A phenylalanine in a loop just beyond a helix stood out in this otherwise largely polar site on the PucR C-terminal helix-turn-helix domain-containing protein from Fusobacterium. The binder was a 112-residue nanobody.

Target: MDLELLFLNLKKNAIENFKNKVLENISEKDFEEFSNILSVYEEENGSVIHAAEKLFMHKNTLQYKLNKIKRLSGYDPRNLKDFTILSLAFKLKNLE

Starting binder: EVQLVESGGGLVQAGGSLRLSCVASGIILGSHRMAWYRQPPGNERDWVATIKGDRTKYADSVKGRFTVSRDNAKNTLYLQMNSLEPEDTATYYCWDHAHHIWGQGTLVTVSS

All structures and outcomes here came from computation, with no assay behind them. Numbering runs sequentially along each chain, without an antibody scheme. Edits were always to the binder, and each variant was compared with the reference, the best design up to that point.

At the start, the binder's framework residues Arg45 and Trp102 lay against that phenylalanine, target Phe56. CDR3 rested on the target helix running from Asn36 to Glu43, while CDR1 and CDR2 faced target Glu28, Glu32 and the C-terminus.

S31N+A98S+H99R+H100A changed one CDR1 and three CDR3 residues. Only His100 had steady contacts, lying against target Ser39, Val40, Glu43 and Lys54 and hydrogen-bonding to Ser39 and Glu43. The variant was predicted to bind far worse. No reliable complex emerged, possibly because alanine left that patch uncovered.

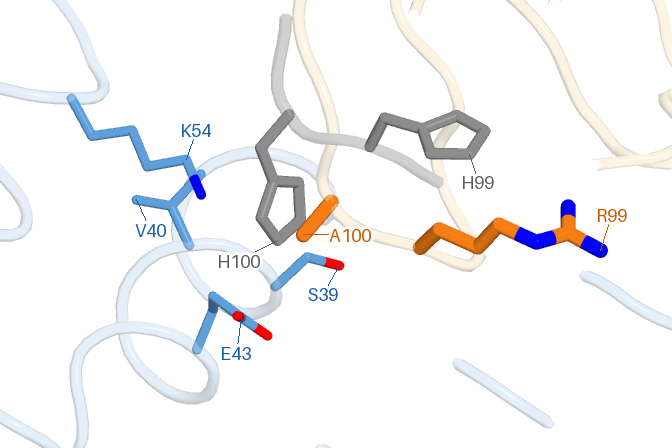
H100A and H99R near target Ser39, Val40, Glu43 and Lys54, with old side chains gray, new ones orange and target residues blue. In every panel, a dashed line is a polar contact in that particular model; some don't hold up in repeat predictions, and the text doesn't count them.

R33K replaced a CDR1 arginine that formed a salt bridge with target Glu32. Following this edit, the modelled complex was more stable. Lys33 kept the bridge and added a hydrogen bond to target Asn94, so its compact charged tip may have fitted between the two better. This became the reference.

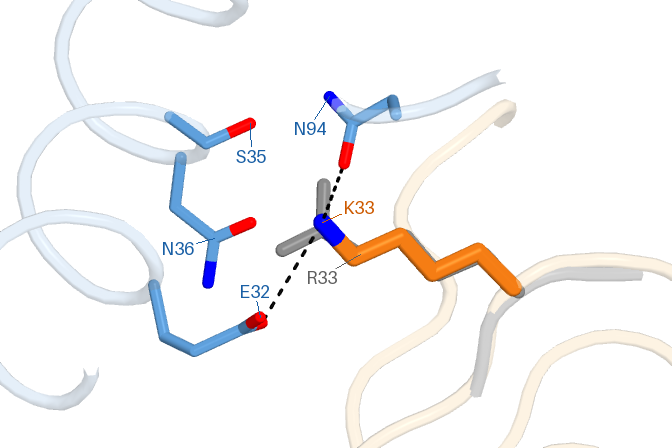
R33K with target Glu32, Ser35, Asn36 and Asn94.

R55K made the same exchange in CDR2, where Arg55 leaned on target Glu96 and hydrogen-bonded to its backbone. The variant's computed performance was on par with the reference. Lysine reproduced both interactions, suggesting that either long, positive side chain would serve. Arg55 stayed.

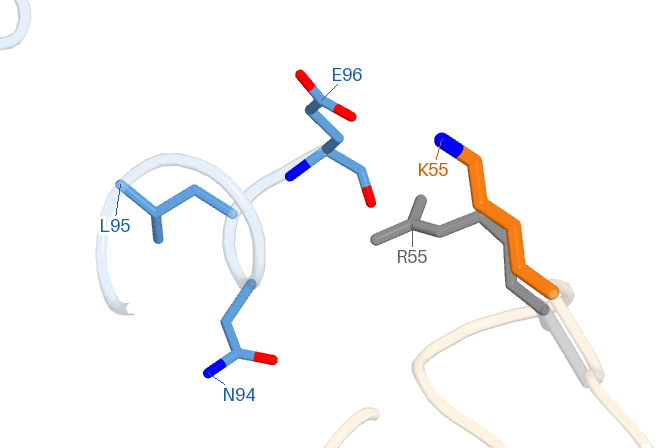
R55K with target Asn94, Leu95 and Glu96.

H100V altered only the histidine covering target Ser39, Val40, Glu43 and Lys54. Swapping it in left a far weaker predicted binder. Valine touched just Val40 and Glu43, and binder His97 lost its hydrogen bond to target Asn36, although binder Glu44 gained a salt bridge to target Lys65. The short, branched side chain probably could not span the patch.

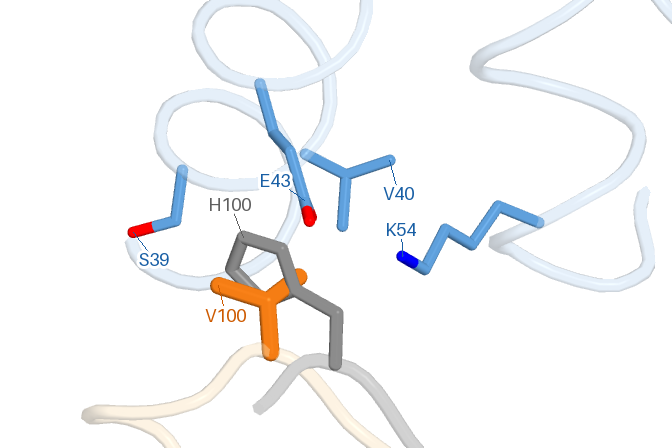
H100V with target Ser39, Val40, Glu43 and Lys54.

H99R changed a CDR3 residue with no lasting target contact. The variant was expected to bind about equally well and was not kept. Arginine likewise found no partner, and a new contact between binder Trp47 and target Glu28 made no evident difference.

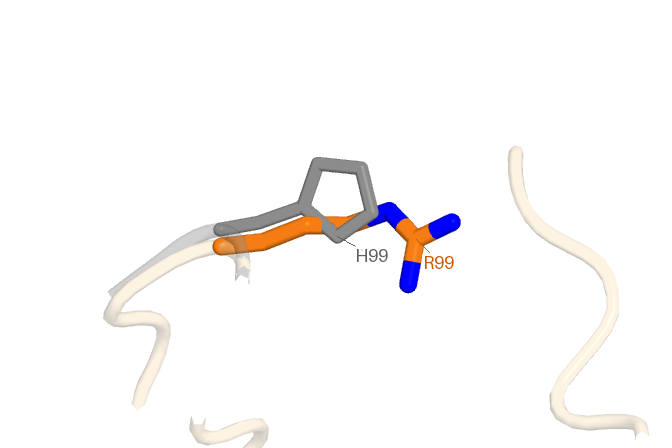
H99R, with no target residue close enough to draw.

T50G+K52E+R55V+H97N replaced residues hydrogen-bonded, respectively, to target Glu32, the Asn94 backbone, the Glu96 backbone and Asn36. The predicted complex was far less stable, with no dependable binding geometry. Stripping donors and positive charge from CDR2 beside an acidic surface was a plausible cause, though no edit was isolated.

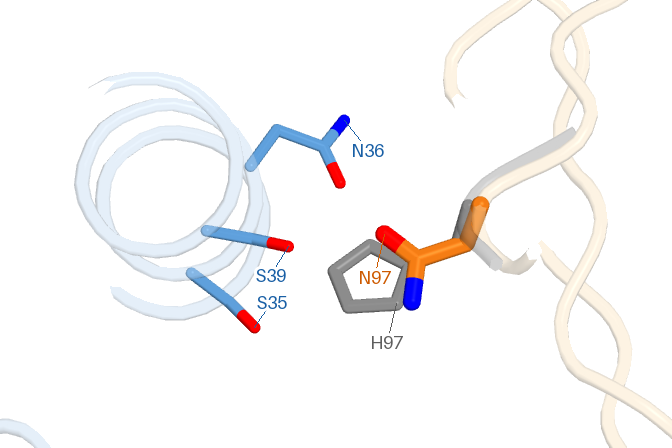
H97N, laid onto the earlier design's pose, with target Ser35, Asn36 and Ser39.

R55Q+K57F removed two CDR2 charges: Arg55 at target Glu96, and Lys57, which in this reference formed a salt bridge with target Glu28. The variant performed worse in the prediction. Gln55 lost contact, while Phe57 lay against Glu28 and Glu32 without pairing with their charges. Binder Lys33 traded its bond to target Asn94 for one to Ser35, and binder Thr50 lost its bond to Glu32. Aromatic packing apparently did not repay the lost polar interactions.

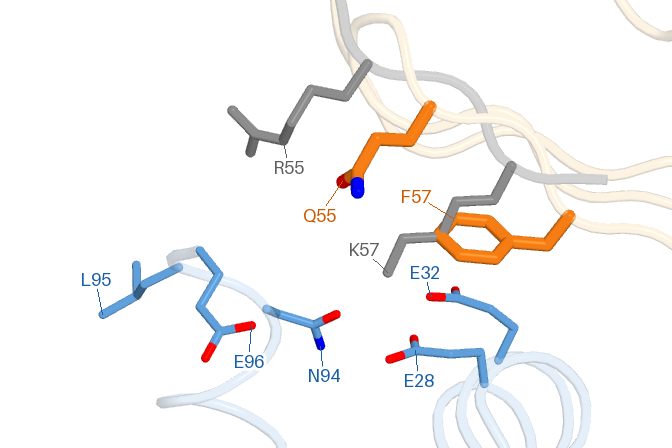
K57F and R55Q with target Glu28, Glu32, Asn94 and Glu96.

R55E+W95L reversed the charge facing target Glu96 and shrank CDR3's Trp95, which hydrogen-bonded to target Asn36 and rested on Asn36 and Val40. These swaps gave a much weaker predicted binder that could not be placed reliably. Charge repulsion, loss of the indole ring, or both could have been responsible.

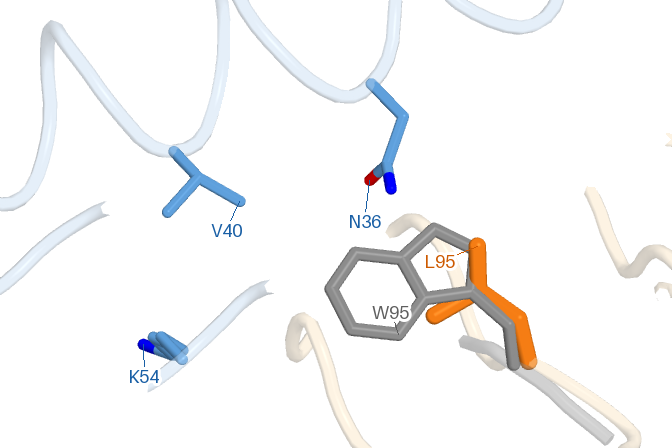
W95L with target Asn36, Val40 and Lys54.

W95L alone tested that indole's hold on target Asn36 and Val40. The variant was modelled as binding far worse. Leucine only grazed Asn36, and binder Tyr37 and His97 also lost their hydrogen bonds to it. The large ring seemed to support a whole network around Asn36, and its loss could alone have explained the previous result.

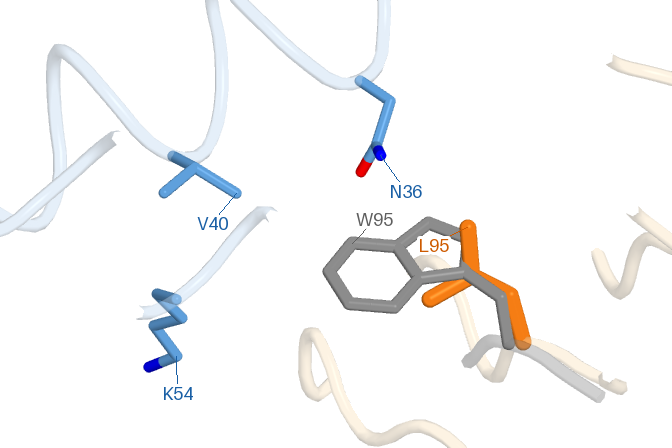
The single edit W95L with target Asn36, Val40 and Lys54.

K57I+H100P removed the salt bridge to target Glu28 and the histidine over target Ser39 to Glu43. The computed complex was far less stable, and its arrangement was uncertain. Isoleucine could not pair with a glutamate, and proline may also have distorted CDR3.

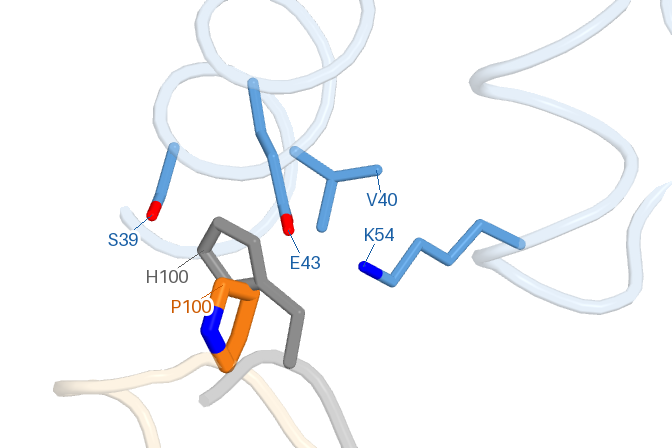
H100P with target Ser39, Val40, Glu43 and Lys54.

K33D+W95Y changed the lysine linking target Glu32 and Asn94, and the tryptophan on target Asn36 and Val40. Predicted performance fell far below the reference. Asp33 made no steady contact, plausibly repelled by Glu32. Tyr95 still hydrogen-bonded to Asn36 but missed Val40, and binder His97 lost its Asn36 bond. Either edit could have contributed.

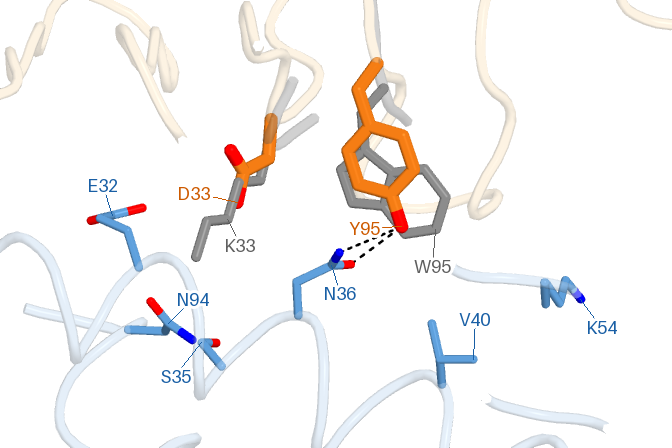
W95Y and K33D with target Glu32, Asn36, Val40 and Asn94.

K52N+T56L edited CDR2, where Lys52 hydrogen-bonded to the target Asn94 backbone and Thr56 had no steady partner. The pair left a stronger predicted binder. Asn52 kept the bond, and binder Arg55 now reached the same backbone, though binder His97 no longer packed against target Asn36. Leu56 stayed off the target. The loop may have settled better against the C-terminus, but neither edit could be credited alone. Both entered the reference.

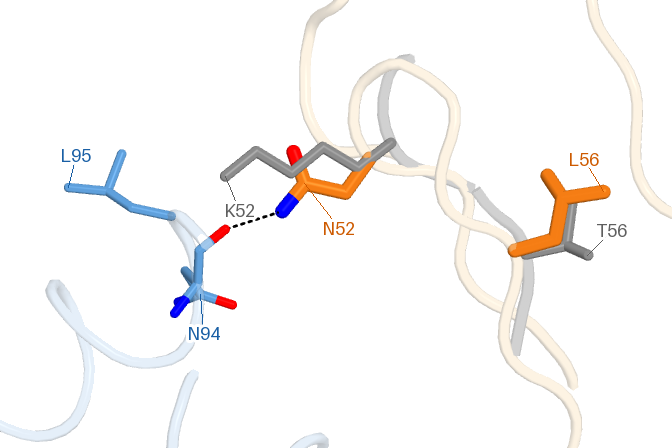
K52N and T56L with target Asn94 and Leu95.

T50F+N52R+R55Y+Y58F reworked CDR2. Thr50 had bonded to target Glu32, Asn52 and Arg55 to the target's C-terminal backbone, and Tyr58 had brushed target Glu28. The variant was predicted to bind far worse, without a trustworthy pose. Bulkier residues at 50 and 52 may have crowded these close polar contacts.

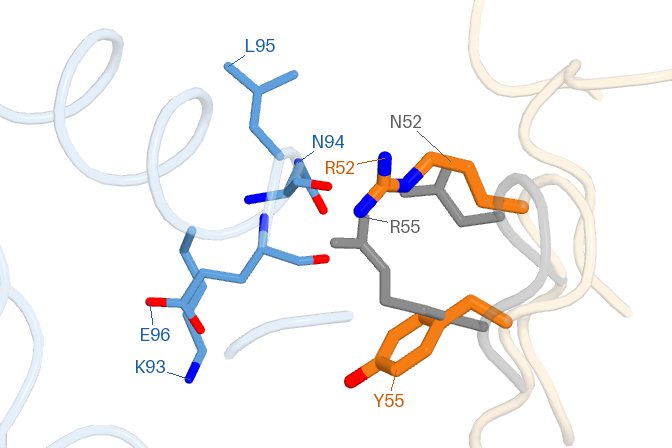
R55Y and N52R, laid onto the earlier design's pose, with target Lys93, Asn94, Leu95 and Glu96.

K33R+D54G+A98S+H100A restored arginine beside target Glu32 and Asn94, changed two residues without steady contacts, and trimmed His100 on the target's Ser39 to Glu43 patch. The modelled complex was much less stable and had no well-defined pose. As before, H100A was a suspect but had not come alone.

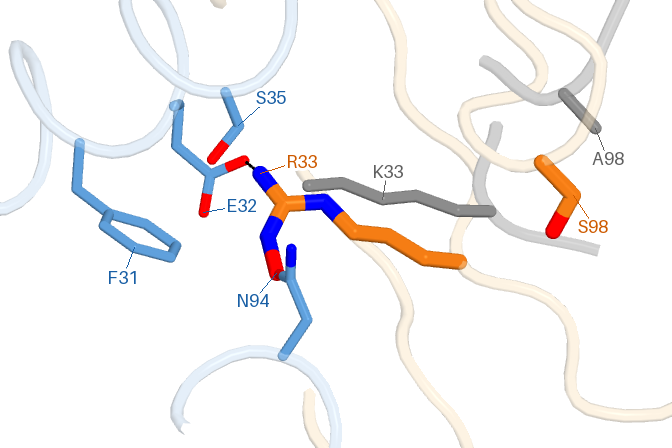
K33R and A98S with target Phe31, Glu32, Ser35 and Asn94.

N52Y+R55N+Y58H+W95F altered the residues holding the target's C-terminal backbone, the tyrosine near target Glu28, and the tryptophan on target Asn36 and Val40. Computed performance was far worse, and no convincing complex formed. Phenylalanine lacks the indole's hydrogen-bond donor, though the CDR2 edits may have mattered as much.

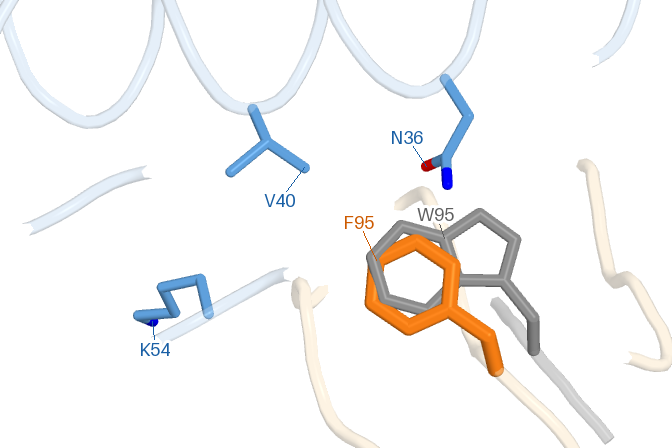
W95F with target Asn36, Val40 and Lys54.

L29I+H32A+A98S+H100L changed three CDR1 and CDR3 residues without steady contacts, plus His100, then bonded to target Ser39 and lying against Val40, Glu43 and Lys54. Swapping them in produced a stronger predicted binder. Leu100 covered Ser39, Val40 and Glu43, binder His97 gained a hydrogen bond to Ser39, and binder Lys33 packed against target Asn94. Leucine's longer reach than valine may have suited the patch, although the other edits, still off the target, could have shaped the loops. All four were carried forward.

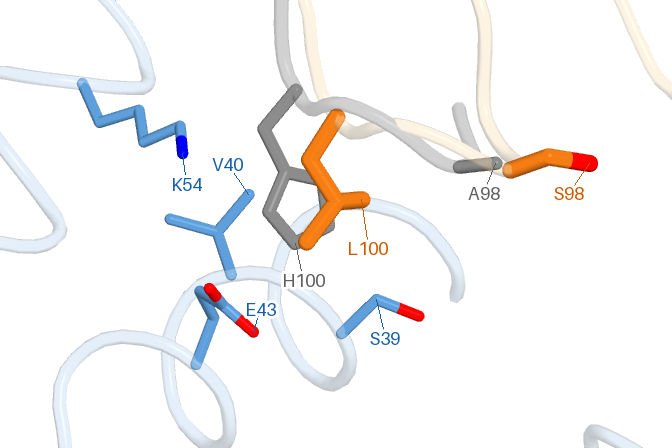
H100L and A98S with target Ser39, Val40, Glu43 and Lys54.

T50Y+L100G enlarged the threonine bonded to target Glu32 and removed the side chain covering target Ser39, Val40 and Glu43. The variant was expected to bind far worse and had no credible placement. Crowding at one position and a gap at the other were both plausible.

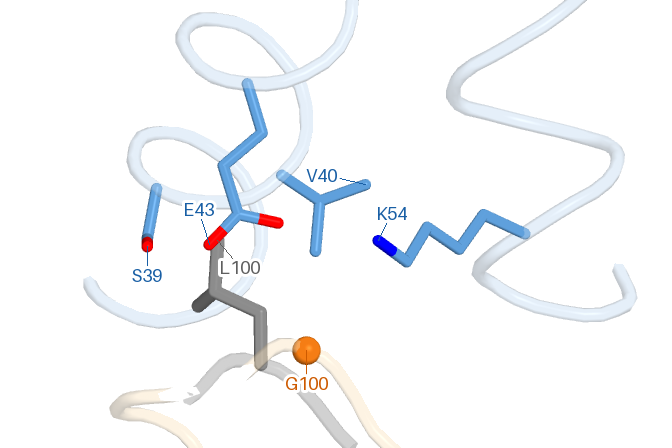
L100G with target Ser39, Val40, Glu43 and Lys54.

K33T+N52G+Y58L+L100T shortened residues touching, respectively, target Glu32 and Asn94, the Asn94 backbone, Glu28 (lightly) and the Ser39 to Glu43 patch. The predicted complex was far less stable, its geometry unresolved. Several anchors had probably been lost together.

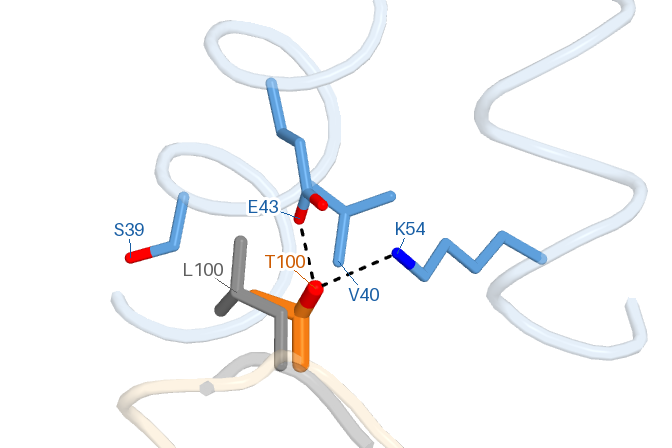
L100T with target Ser39, Val40, Glu43 and Lys54.

T50V+L100R replaced the hydroxyl bonded to target Glu32 and the leucine on target Ser39, Val40 and Glu43. The variant performed far worse in the model. Arg100 kept the packing, hydrogen-bonded to Ser39 and formed a salt bridge with Glu43. However, Val50 could not hydrogen-bond to Glu32, binder His97 lost its Ser39 bond, and binder Lys33 stopped packing against target Asn94. A carboxylate left against a nonpolar group may have outweighed the gains, but the contacts did not settle the cause.

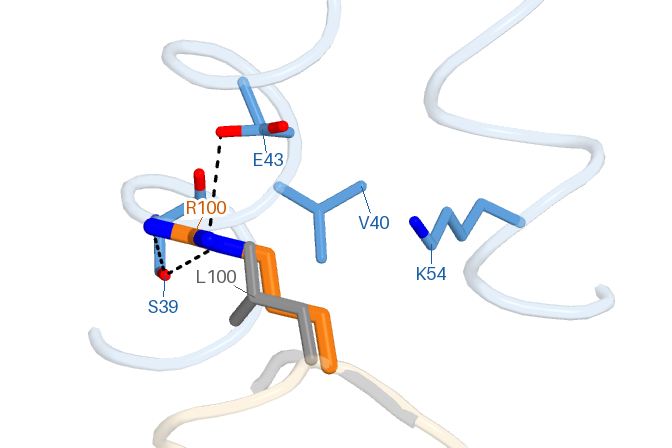
L100R with target Ser39, Val40, Glu43 and Lys54.

The best design overall carried L29I+H32A+R33K+K52N+T56L+A98S+H100L. It was predicted to bind far better than the start, with a confidently modelled interface.

Final binder: EVQLVESGGGLVQAGGSLRLSCVASGIIIGSAKMAWYRQPPGNERDWVATINGDRLKYADSVKGRFTVSRDNAKNTLYLQMNSLEPEDTATYYCWDHSHLIWGQGTLVTVSS

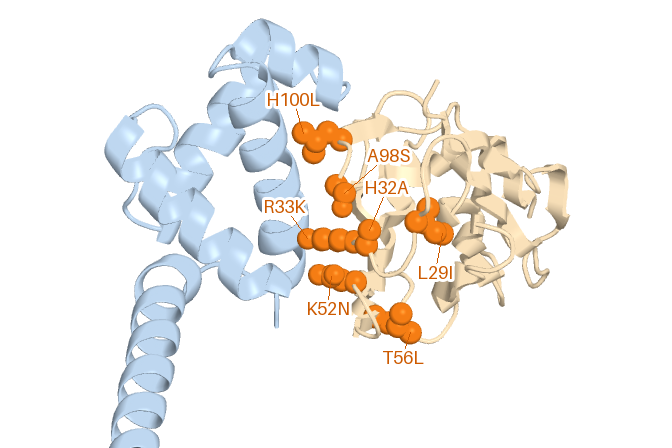
The final complex, with the target pale blue, the binder pale orange and side chains that differ from the start as orange spheres.

The predictions favored meeting this target's acidic residues with positive charges and hydrogen-bond donors: binder Lys33 and Thr50 at target Glu32, binder Lys57 at target Glu28, and arginine or lysine at binder position 55 beside target Glu96. Binder Asn52 was enough to hold the target Asn94 backbone. Along the helix, they favored binder Trp95 over target Asn36 and Val40, with binder Tyr37 and His97 also bonding to Asn36. Binder position 100 needed to span target Ser39, Val40 and Glu43, as histidine and leucine did. Binder Arg45 and Trp102 remained against target Phe56 but were never varied.

The clearest things to avoid were leucine at binder position 95 and valine at 100. On evidence from combined edits only, the predictions also disfavored other small residues at 100, any replacement of Thr50 that was tried, and acidic residues at 33, 52 or 55.